The target is a DUF1905 domain-containing protein from Bacteroidota.

Target sequence: MQAKIKYNFSAKIWKHNGTSGWHFVSLPNHISKEIKEHLQWQEEGWGRMKSSAKIKNSEWETSIWFDKKHNTYLLPIKSEVRKKNSLKENDQIEVTISI

Starting antibody Fv, numbered sequentially along each chain: VH: DVQLQESGPSLVKPSQTLSLTCSVTGDSDTPNSWSWIRKFPGNRLEYMGYVDFIGDAYYNPSLKSRISITRDTSKNQYYLDLNSVTTEDTATYYCANNDLEYWGQGTLVTVSA VL: DIVLTQSPATLSVTPGNSVSLSCRASQSVYKNLHWYQQKSHESPRLLIKYASERASGIPSRFRGRGRGTRFRLSINSVETEDFGMYFCQQMRGRDMTFGGGTKLEIK

All structures and outcomes here are predicted by computation, and none has been measured.

We begin with asparagine in place of VH Ile54 and lysine in place of VH Tyr58. The isoleucine packs against the target's His16, Asp67 and Leu74, and the tyrosine against its Lys68. This design is predicted to bind more weakly than the start. The asparagine hydrogen-bonds to His16 and the lysine finds no steady partner, so polar groups probably fail to repay the lost packing.

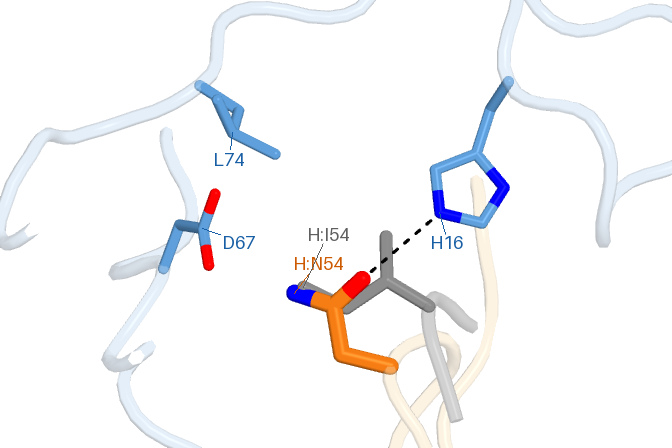
Asparagine in place of VH Ile54 near His16, Asp67 and Leu74, with old side chains gray, new ones orange and target residues blue. Here and below, any dashes link polar atoms that lie close in one sampled model; the discussion ignores those that don't recur across predictions.

Next, glutamine goes in place of VH Leu100 and glutamate in place of VL Met96. Both original residues pack on the target's Trp46, the methionine also on Gly45. Predicted binding is weaker. Glutamine loses the contact and glutamate only grazes the loop, suggesting that the exposed tryptophan prefers hydrophobic neighbors here.

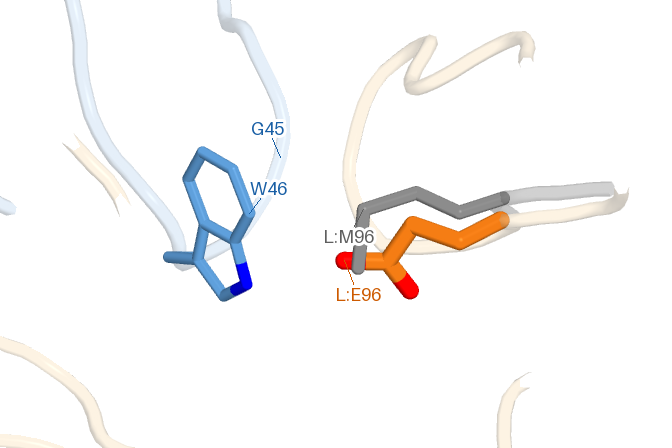
Glutamate in place of VL Met96, with target Gly45 and Trp46.

Now try isoleucine in place of VH Phe53, leucine in place of VH Ile54 and glutamate in place of VH Asp99. Respectively, the originals touch the target's Phe24 and Trp65, pack against His16, Asp67 and Leu74, and form a salt bridge with Arg48. The prediction is essentially unchanged. All those contacts survive, plausibly because each mutation preserves the chemistry. We keep the starting sequence.

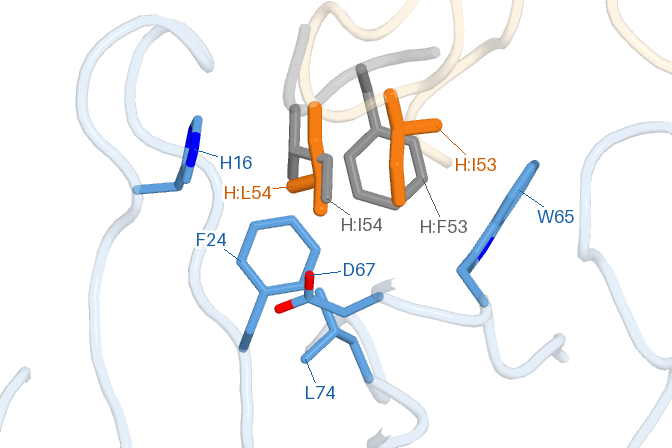
Isoleucine and leucine in place of VH Phe53 and Ile54, with target His16, Phe24, Trp65 and Leu74.

The next design has alanine in place of VH Ser33, leucine in place of VH Phe53, glutamate in place of VH Asp56 and leucine in place of VL Asn32. On the target, Ser33 touches Trp46, Phe53 touches Phe24 and Trp65, and Asp56 pairs with Lys69 while lying near the like-charged Asp67. Asn32 has no steady partner.

It is predicted to bind more tightly and becomes the best design so far, so all four mutations carry forward. The alanine packs on Trp65, VH Leu53 on Phe24 and Pro76, and VL Leu32 on Glu44, while the glutamate makes no steady contact. New packing and relief of charge repulsion may both help, but we cannot divide the credit.

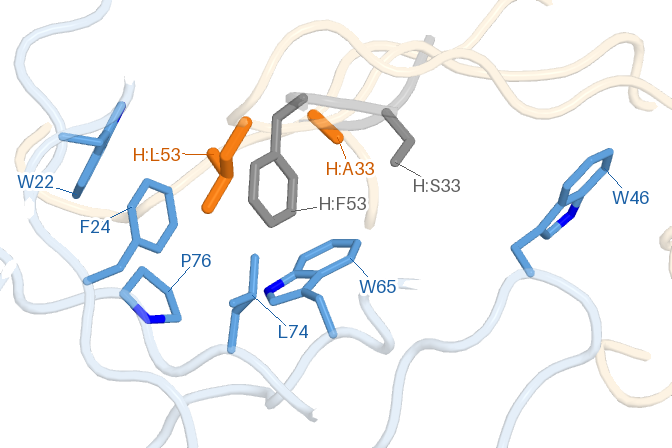
Alanine and leucine in place of VH Ser33 and Phe53, with target Phe24, Trp46, Trp65 and Pro76.

From there, we put histidine in place of VH Leu53, methionine in place of VH Tyr58 and valine in place of VL Tyr50. Leu53 rests on the target's Phe24 and Pro76, and Tyr58 currently has no steady contact. Tyr50 hydrogen-bonds to Glu44 and packs on Lys50. The design is predicted to bind far more weakly. The model cannot place it reliably, so there are no new contacts to interpret.

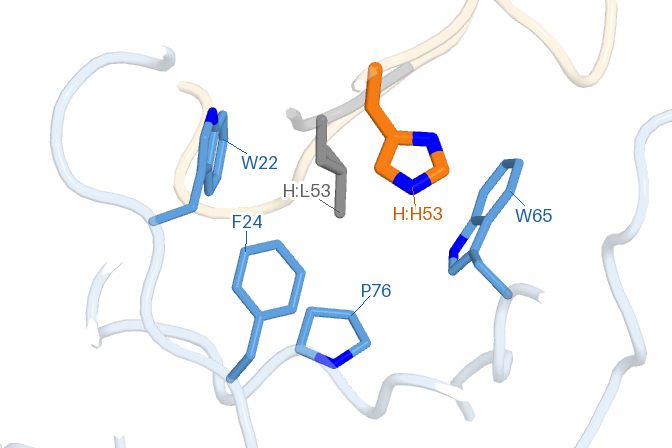
Histidine in place of VH Leu53, with target Trp22, Phe24, Trp65 and Pro76.

Consider proline in place of VH Ile54, leucine in place of VH Tyr58, phenylalanine in place of VL Tyr50 and alanine in place of VL Arg94. Ile54 packs on the target's His16 and Phe24, Tyr58 is free, Tyr50 meets Glu44 and Lys50, and Arg94 lies against Gly45. Much weaker binding is predicted, again with no trustworthy arrangement. Proline might distort its loop and phenylalanine lacks the hydroxyl for Glu44, but these are conjectures.

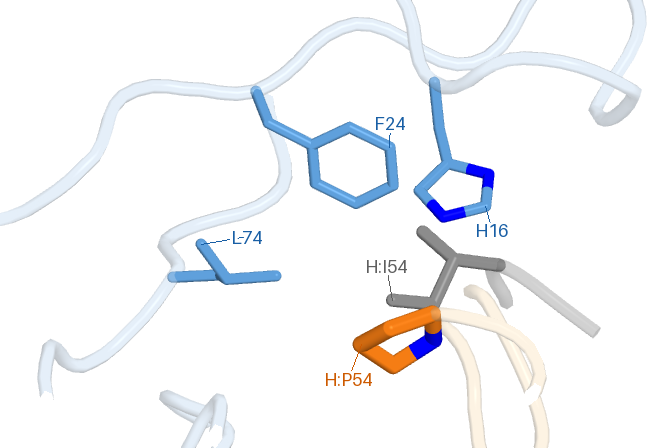
Proline in place of VH Ile54, with target His16, Phe24 and Leu74.

Another design has glycine in place of VH Ala33, serine in place of VH Leu53 and tryptophan in place of VL Arg94. The originals contact the target at Trp65, at Phe24 and Pro76, and at Gly45, respectively. Predicted binding weakens sharply. The tryptophan reaches Gly45, Trp46 and Lys68, but glycine and serine scarcely reach the aromatic patch around Trp65. Leaving that patch underfilled probably outweighs the gains.

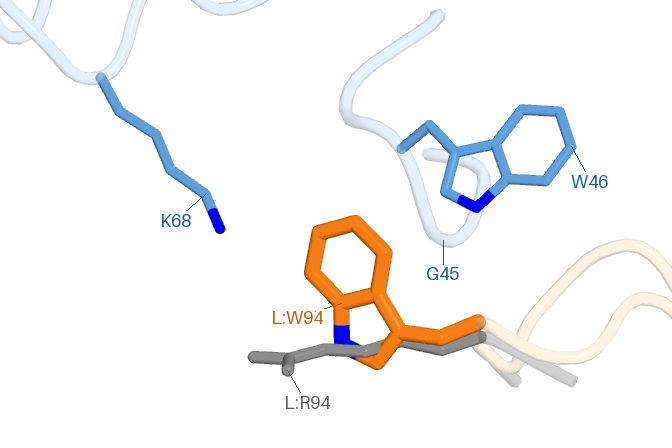
Tryptophan in place of VL Arg94, with target Gly45, Trp46 and Lys68.

What about valine in place of VH Tyr58 and serine in place of VH Asp99? The tyrosine has no steady partner, while the aspartate forms a salt bridge with the target's Arg48. This pair is predicted to bind more weakly. Valine picks up packing on Trp46, but the short, neutral serine hardly reaches Arg48, and the lost charge pair is a likely cost.

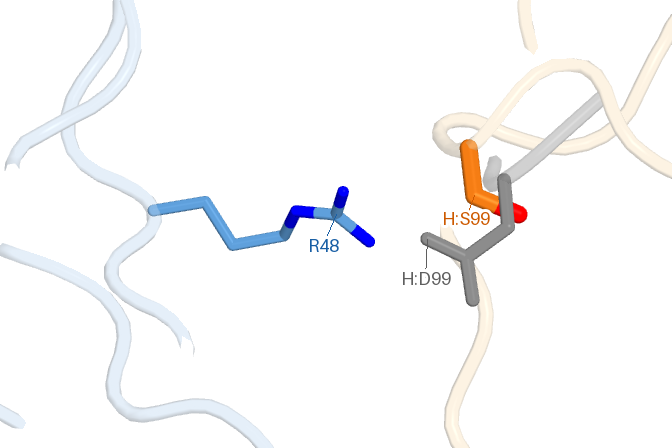
Serine in place of VH Asp99, with target Arg48.

Now we put arginine in place of VH Tyr59, phenylalanine in place of VL Leu32 and tryptophan in place of VL Tyr50. Tyr59 makes no steady contact, Leu32 packs on the target's Glu44, and Tyr50 meets Glu44 and Lys50. The model predicts weaker binding. Yet phenylalanine spreads across Gln42, Glu43 and Glu44, tryptophan keeps the tyrosine's contacts, and arginine stays free. The contacts do not explain this result.

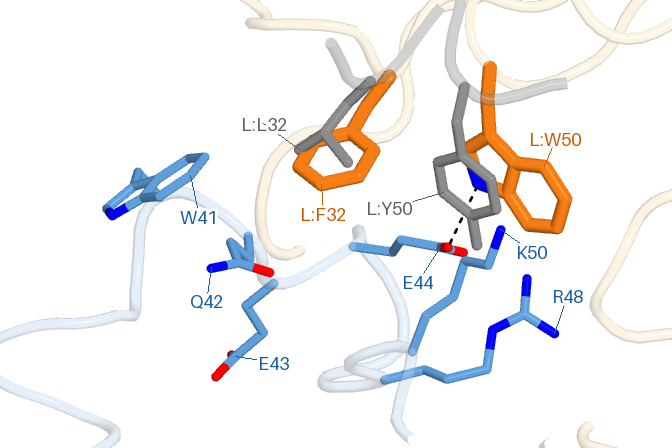
Phenylalanine and tryptophan in place of VL Leu32 and Tyr50, with target Gln42, Glu43, Glu44 and Lys50.

Take arginine in place of VH Pro31, serine in place of VH Asn32, glycine in place of VH Tyr59 and phenylalanine in place of VL Tyr50. Pro31 packs on the target's Trp22 and Pro76, Tyr50 meets Glu44 and Lys50, and the other two lack steady partners. This design is predicted to bind much more weakly. The arginine keeps Trp22 but loses Pro76 and approaches the positive Arg82, while phenylalanine gives up the hydrogen bond to Glu44. Either could hurt. Serine and glycine contribute little or no contact.

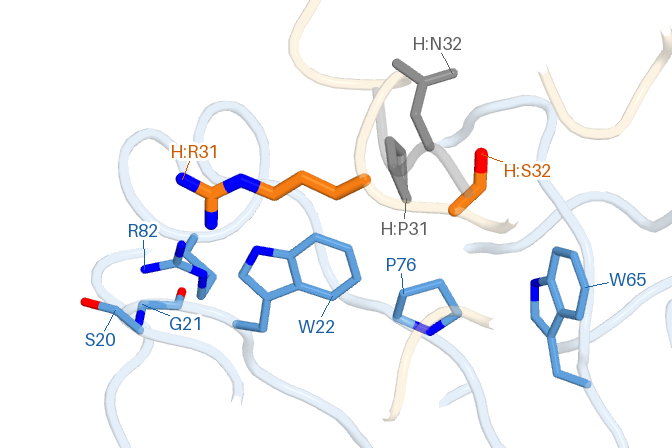
Arginine and serine in place of VH Pro31 and Asn32, with target Trp22, Trp65, Pro76 and Arg82.

Next come valine in place of VH Tyr50, leucine in place of VH Ile54 and aspartate in place of VH Asn98. The tyrosine packs on the target's Trp46, the isoleucine on His16 and Phe24, and the asparagine only brushes Arg48 and Trp65. Tighter binding is predicted, and this becomes the best design so far, with all three mutations kept. Valine still touches Trp46, leucine adds Leu74, and aspartate forms a salt bridge with Arg48. The charge pair is an appealing explanation, although no design isolates it.

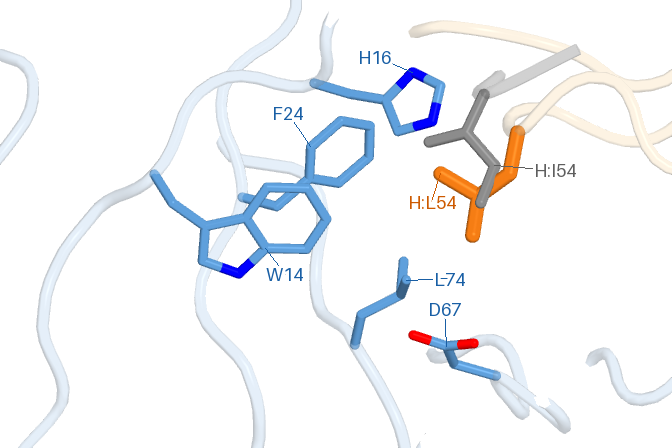
Leucine in place of VH Ile54, with target His16, Phe24 and Leu74.

On that background, we put tyrosine in place of both VH Pro31 and VH Asp98, proline in place of VL Leu32 and leucine in place of VL Arg94. On the target, Pro31 touches Trp22 and Pro76, Asp98 pairs with Arg48, and Leu32 touches Gln42 and Glu44. Arg94 hydrogen-bonds to the Gly45 backbone, near the like-charged Lys68.

The design is predicted to bind more weakly. Tyr31 makes broad contact from Trp22 to Arg82, Tyr98 hydrogen-bonds to the backbone from Glu44 to Trp46, and Leu94 packs on Trp46. But the Asp98 salt bridge is gone, and the proline only grazes Glu44. The added contacts apparently fail to compensate.

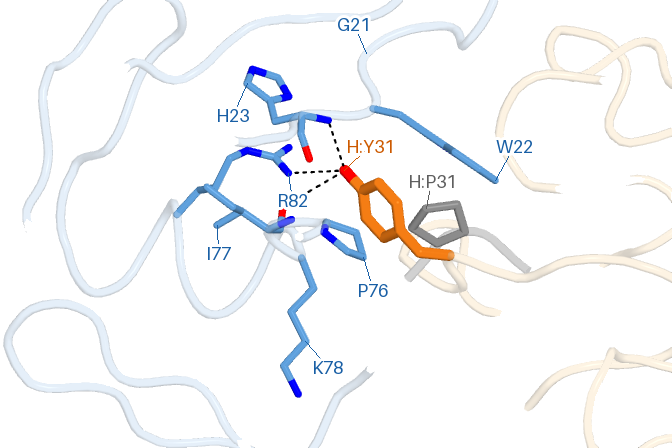
Tyrosine in place of VH Pro31, with target Trp22, His23, Pro76, Ile77, Lys78 and Arg82.

Now try proline in place of VH Asp29, phenylalanine in place of VL Tyr30, histidine in place of VL Arg92 and serine in place of VL Gly93. Asp29 packs on the target's Lys78 and Ser79 and hydrogen-bonds to the backbone of Ser79 and Glu80. Tyr30 rests on Trp41, Arg92 shares a backbone hydrogen bond with Gly45, and Gly93 brushes Gly45. Predicted binding comes out weaker. The VL contacts persist, while proline loses the aspartate's hydrogen bonds. That is the visible loss, though not necessarily the cause.

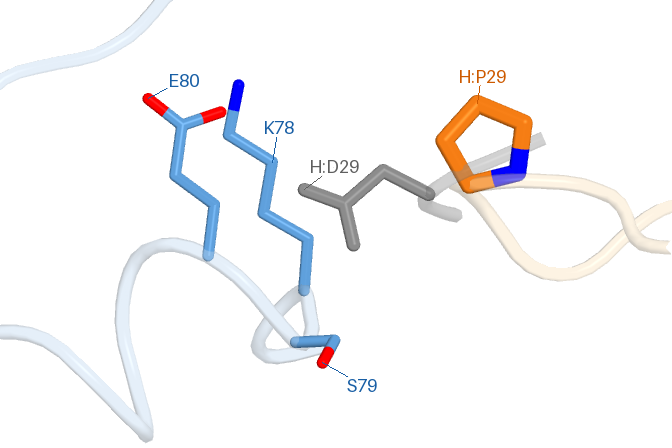
Proline in place of VH Asp29, with target Lys78, Ser79 and Glu80.

The following design has lysine in place of VH Tyr58, which now packs on the target's Trp46, and methionine in place of VL Tyr50, the partner of Glu44 and Lys50. It is predicted to bind more weakly. Lysine still touches Trp46, but methionine holds neither of the tyrosine's partners, suggesting that a ring able to hydrogen-bond fits there better.

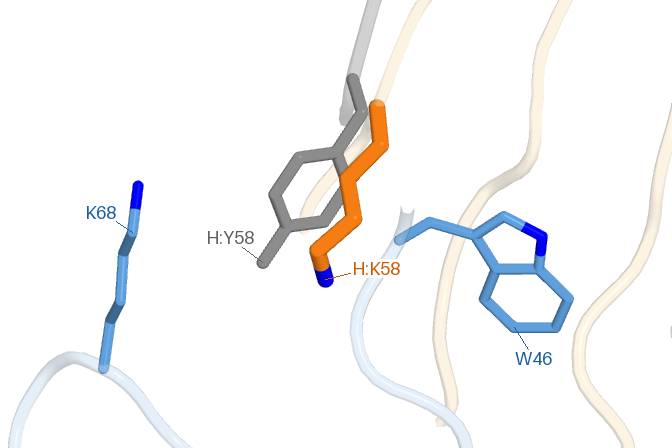
Lysine in place of VH Tyr58, with target Trp46 and Lys68.

Then we put glutamine in place of VH Leu53 and histidine in place of VH Leu54. Leu53 covers the target's Phe24 and Trp65, and Leu54 covers His16, Phe24 and Leu74. Far weaker binding is predicted. Most contacts remain, although histidine loses Phe24. The likely problem is chemical: polar groups give up water to sit against a largely hydrophobic surface, with little in return.

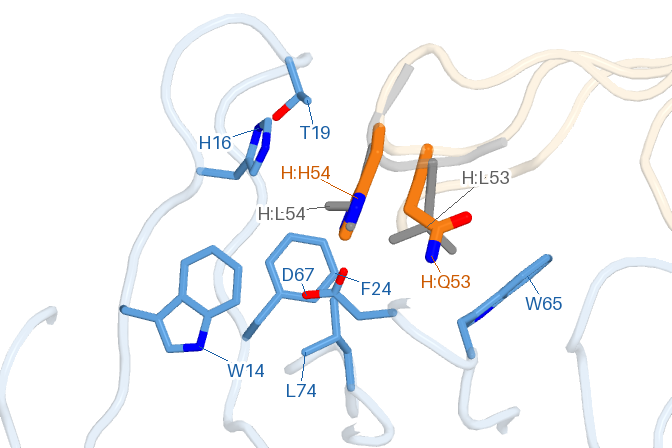
Glutamine and histidine in place of VH Leu53 and Leu54, with target His16, Phe24, Trp65 and Leu74.

Within VH, consider serine in place of Asp29, methionine in place of Ala33, leucine in place of Asp98 and glutamate in place of Asp99. Asp29 contacts the target from Lys78 to Glu80, Ala33 touches Trp65, and the other two aspartates pair with Arg48. The prediction is for weaker binding. Serine only skims Lys78, methionine keeps Trp65, and glutamate keeps its salt bridge. Leucine touches Arg48 without pairing its charge, which again hints that position 98 benefits from an acid.

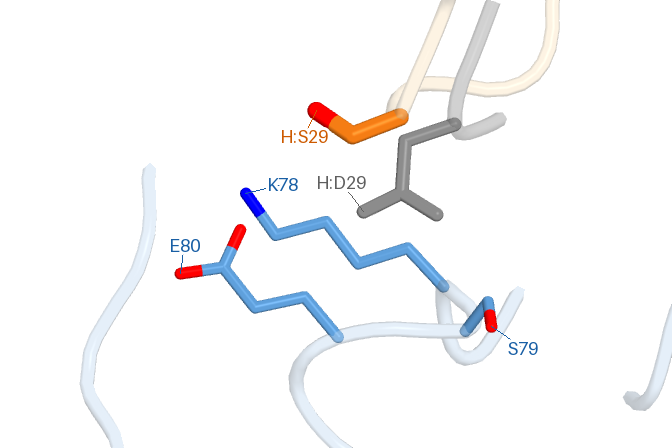
Serine in place of VH Asp29, with target Lys78, Ser79 and Glu80.

We also try phenylalanine in place of VH Leu53, which touches the target's Phe24 and Trp65, and proline in place of VH Tyr58, which touches Trp46. This design is predicted to bind more weakly. Phenylalanine, the starting residue, keeps the leucine's partners, but proline loses Trp46 and may disturb the backbone, making it the likelier cause.

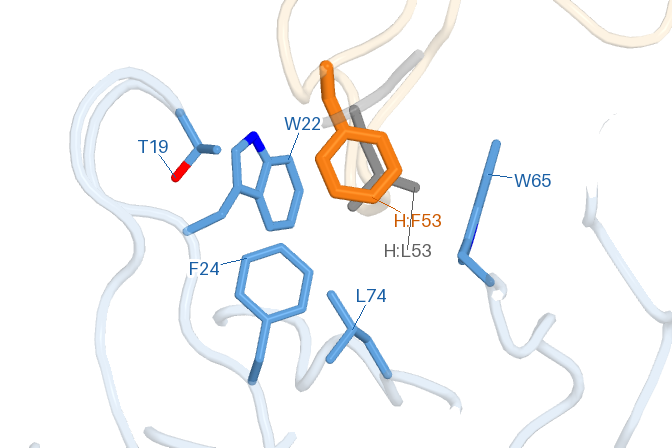
Phenylalanine in place of VH Leu53, with target Trp22, Phe24, Trp65 and Leu74.

Now put arginine in place of VH Asn32 and serine in place of VL Met91. The asparagine has no steady partner. The methionine packs on the target's Glu44 and Trp46 and shares a backbone hydrogen bond with Gly45. The design is predicted to bind more tightly, and both mutations stay. Serine gives up Trp46 but keeps the backbone bond and adds a hydrogen bond to Glu44, while arginine just brushes Trp22. Elsewhere, VH Asp52, Leu53 and Leu54 gain packing, and VH Asp29 loses contacts. A hydroxyl beside Glu44 plausibly helps, though the two mutations are never separated.

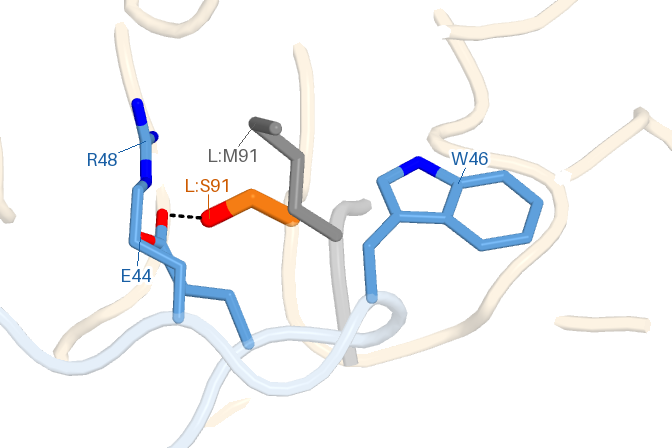
Serine in place of VL Met91, with target Glu44, Trp46 and Arg48.

That design is the best overall. It has a confidently modelled interface and is predicted to bind far more tightly than the start.

Final sequence: VH: DVQLQESGPSLVKPSQTLSLTCSVTGDSDTPRAWSWIRKFPGNRLEYMGVVDLLGEAYYNPSLKSRISITRDTSKNQYYLDLNSVTTEDTATYYCANDDLEYWGQGTLVTVSA VL: DIVLTQSPATLSVTPGNSVSLSCRASQSVYKLLHWYQQKSHESPRLLIKYASERASGIPSRFRGRGRGTRFRLSINSVETEDFGMYFCQQSRGRDMTFGGGTKLEIK

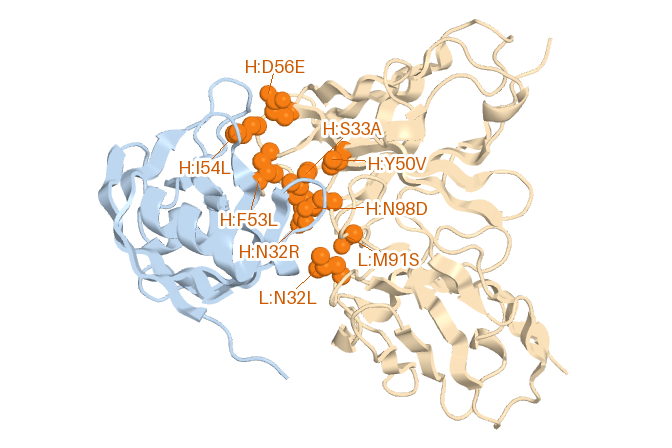
The final complex, with the target pale blue, the binder pale orange and side chains that differ from the start as orange spheres.

So what does this target want? The predictions favor hydrophobic cover for its patch of Trp22, Phe24, Trp65, Leu74 and Pro76, supplied by VH Pro31, Ala33, Leu53 and Leu54. They favor nonpolar or aromatic neighbors for its Trp46, here VH Tyr47, Val50 and Tyr58 and VL Met96. Its Arg48 is best met by an acid, notably at VH 98. Its Glu44 takes hydrogen bonds from VL Tyr50 and Ser91 and packing from VL Leu32, while the backbone of VL 91 and 92 holds its Gly45.

The predictions disfavor polar residues at VH 53 and 54, a positive charge near the target's Arg82, and removing the acids beside its Arg48. Every design that replaces VL Tyr50 or VH Tyr58 is predicted to bind more weakly, as is every one that adds a proline. Because mutations always come in groups, these are trends, and they favor matching the target's chemistry over simply adding bulk and contacts.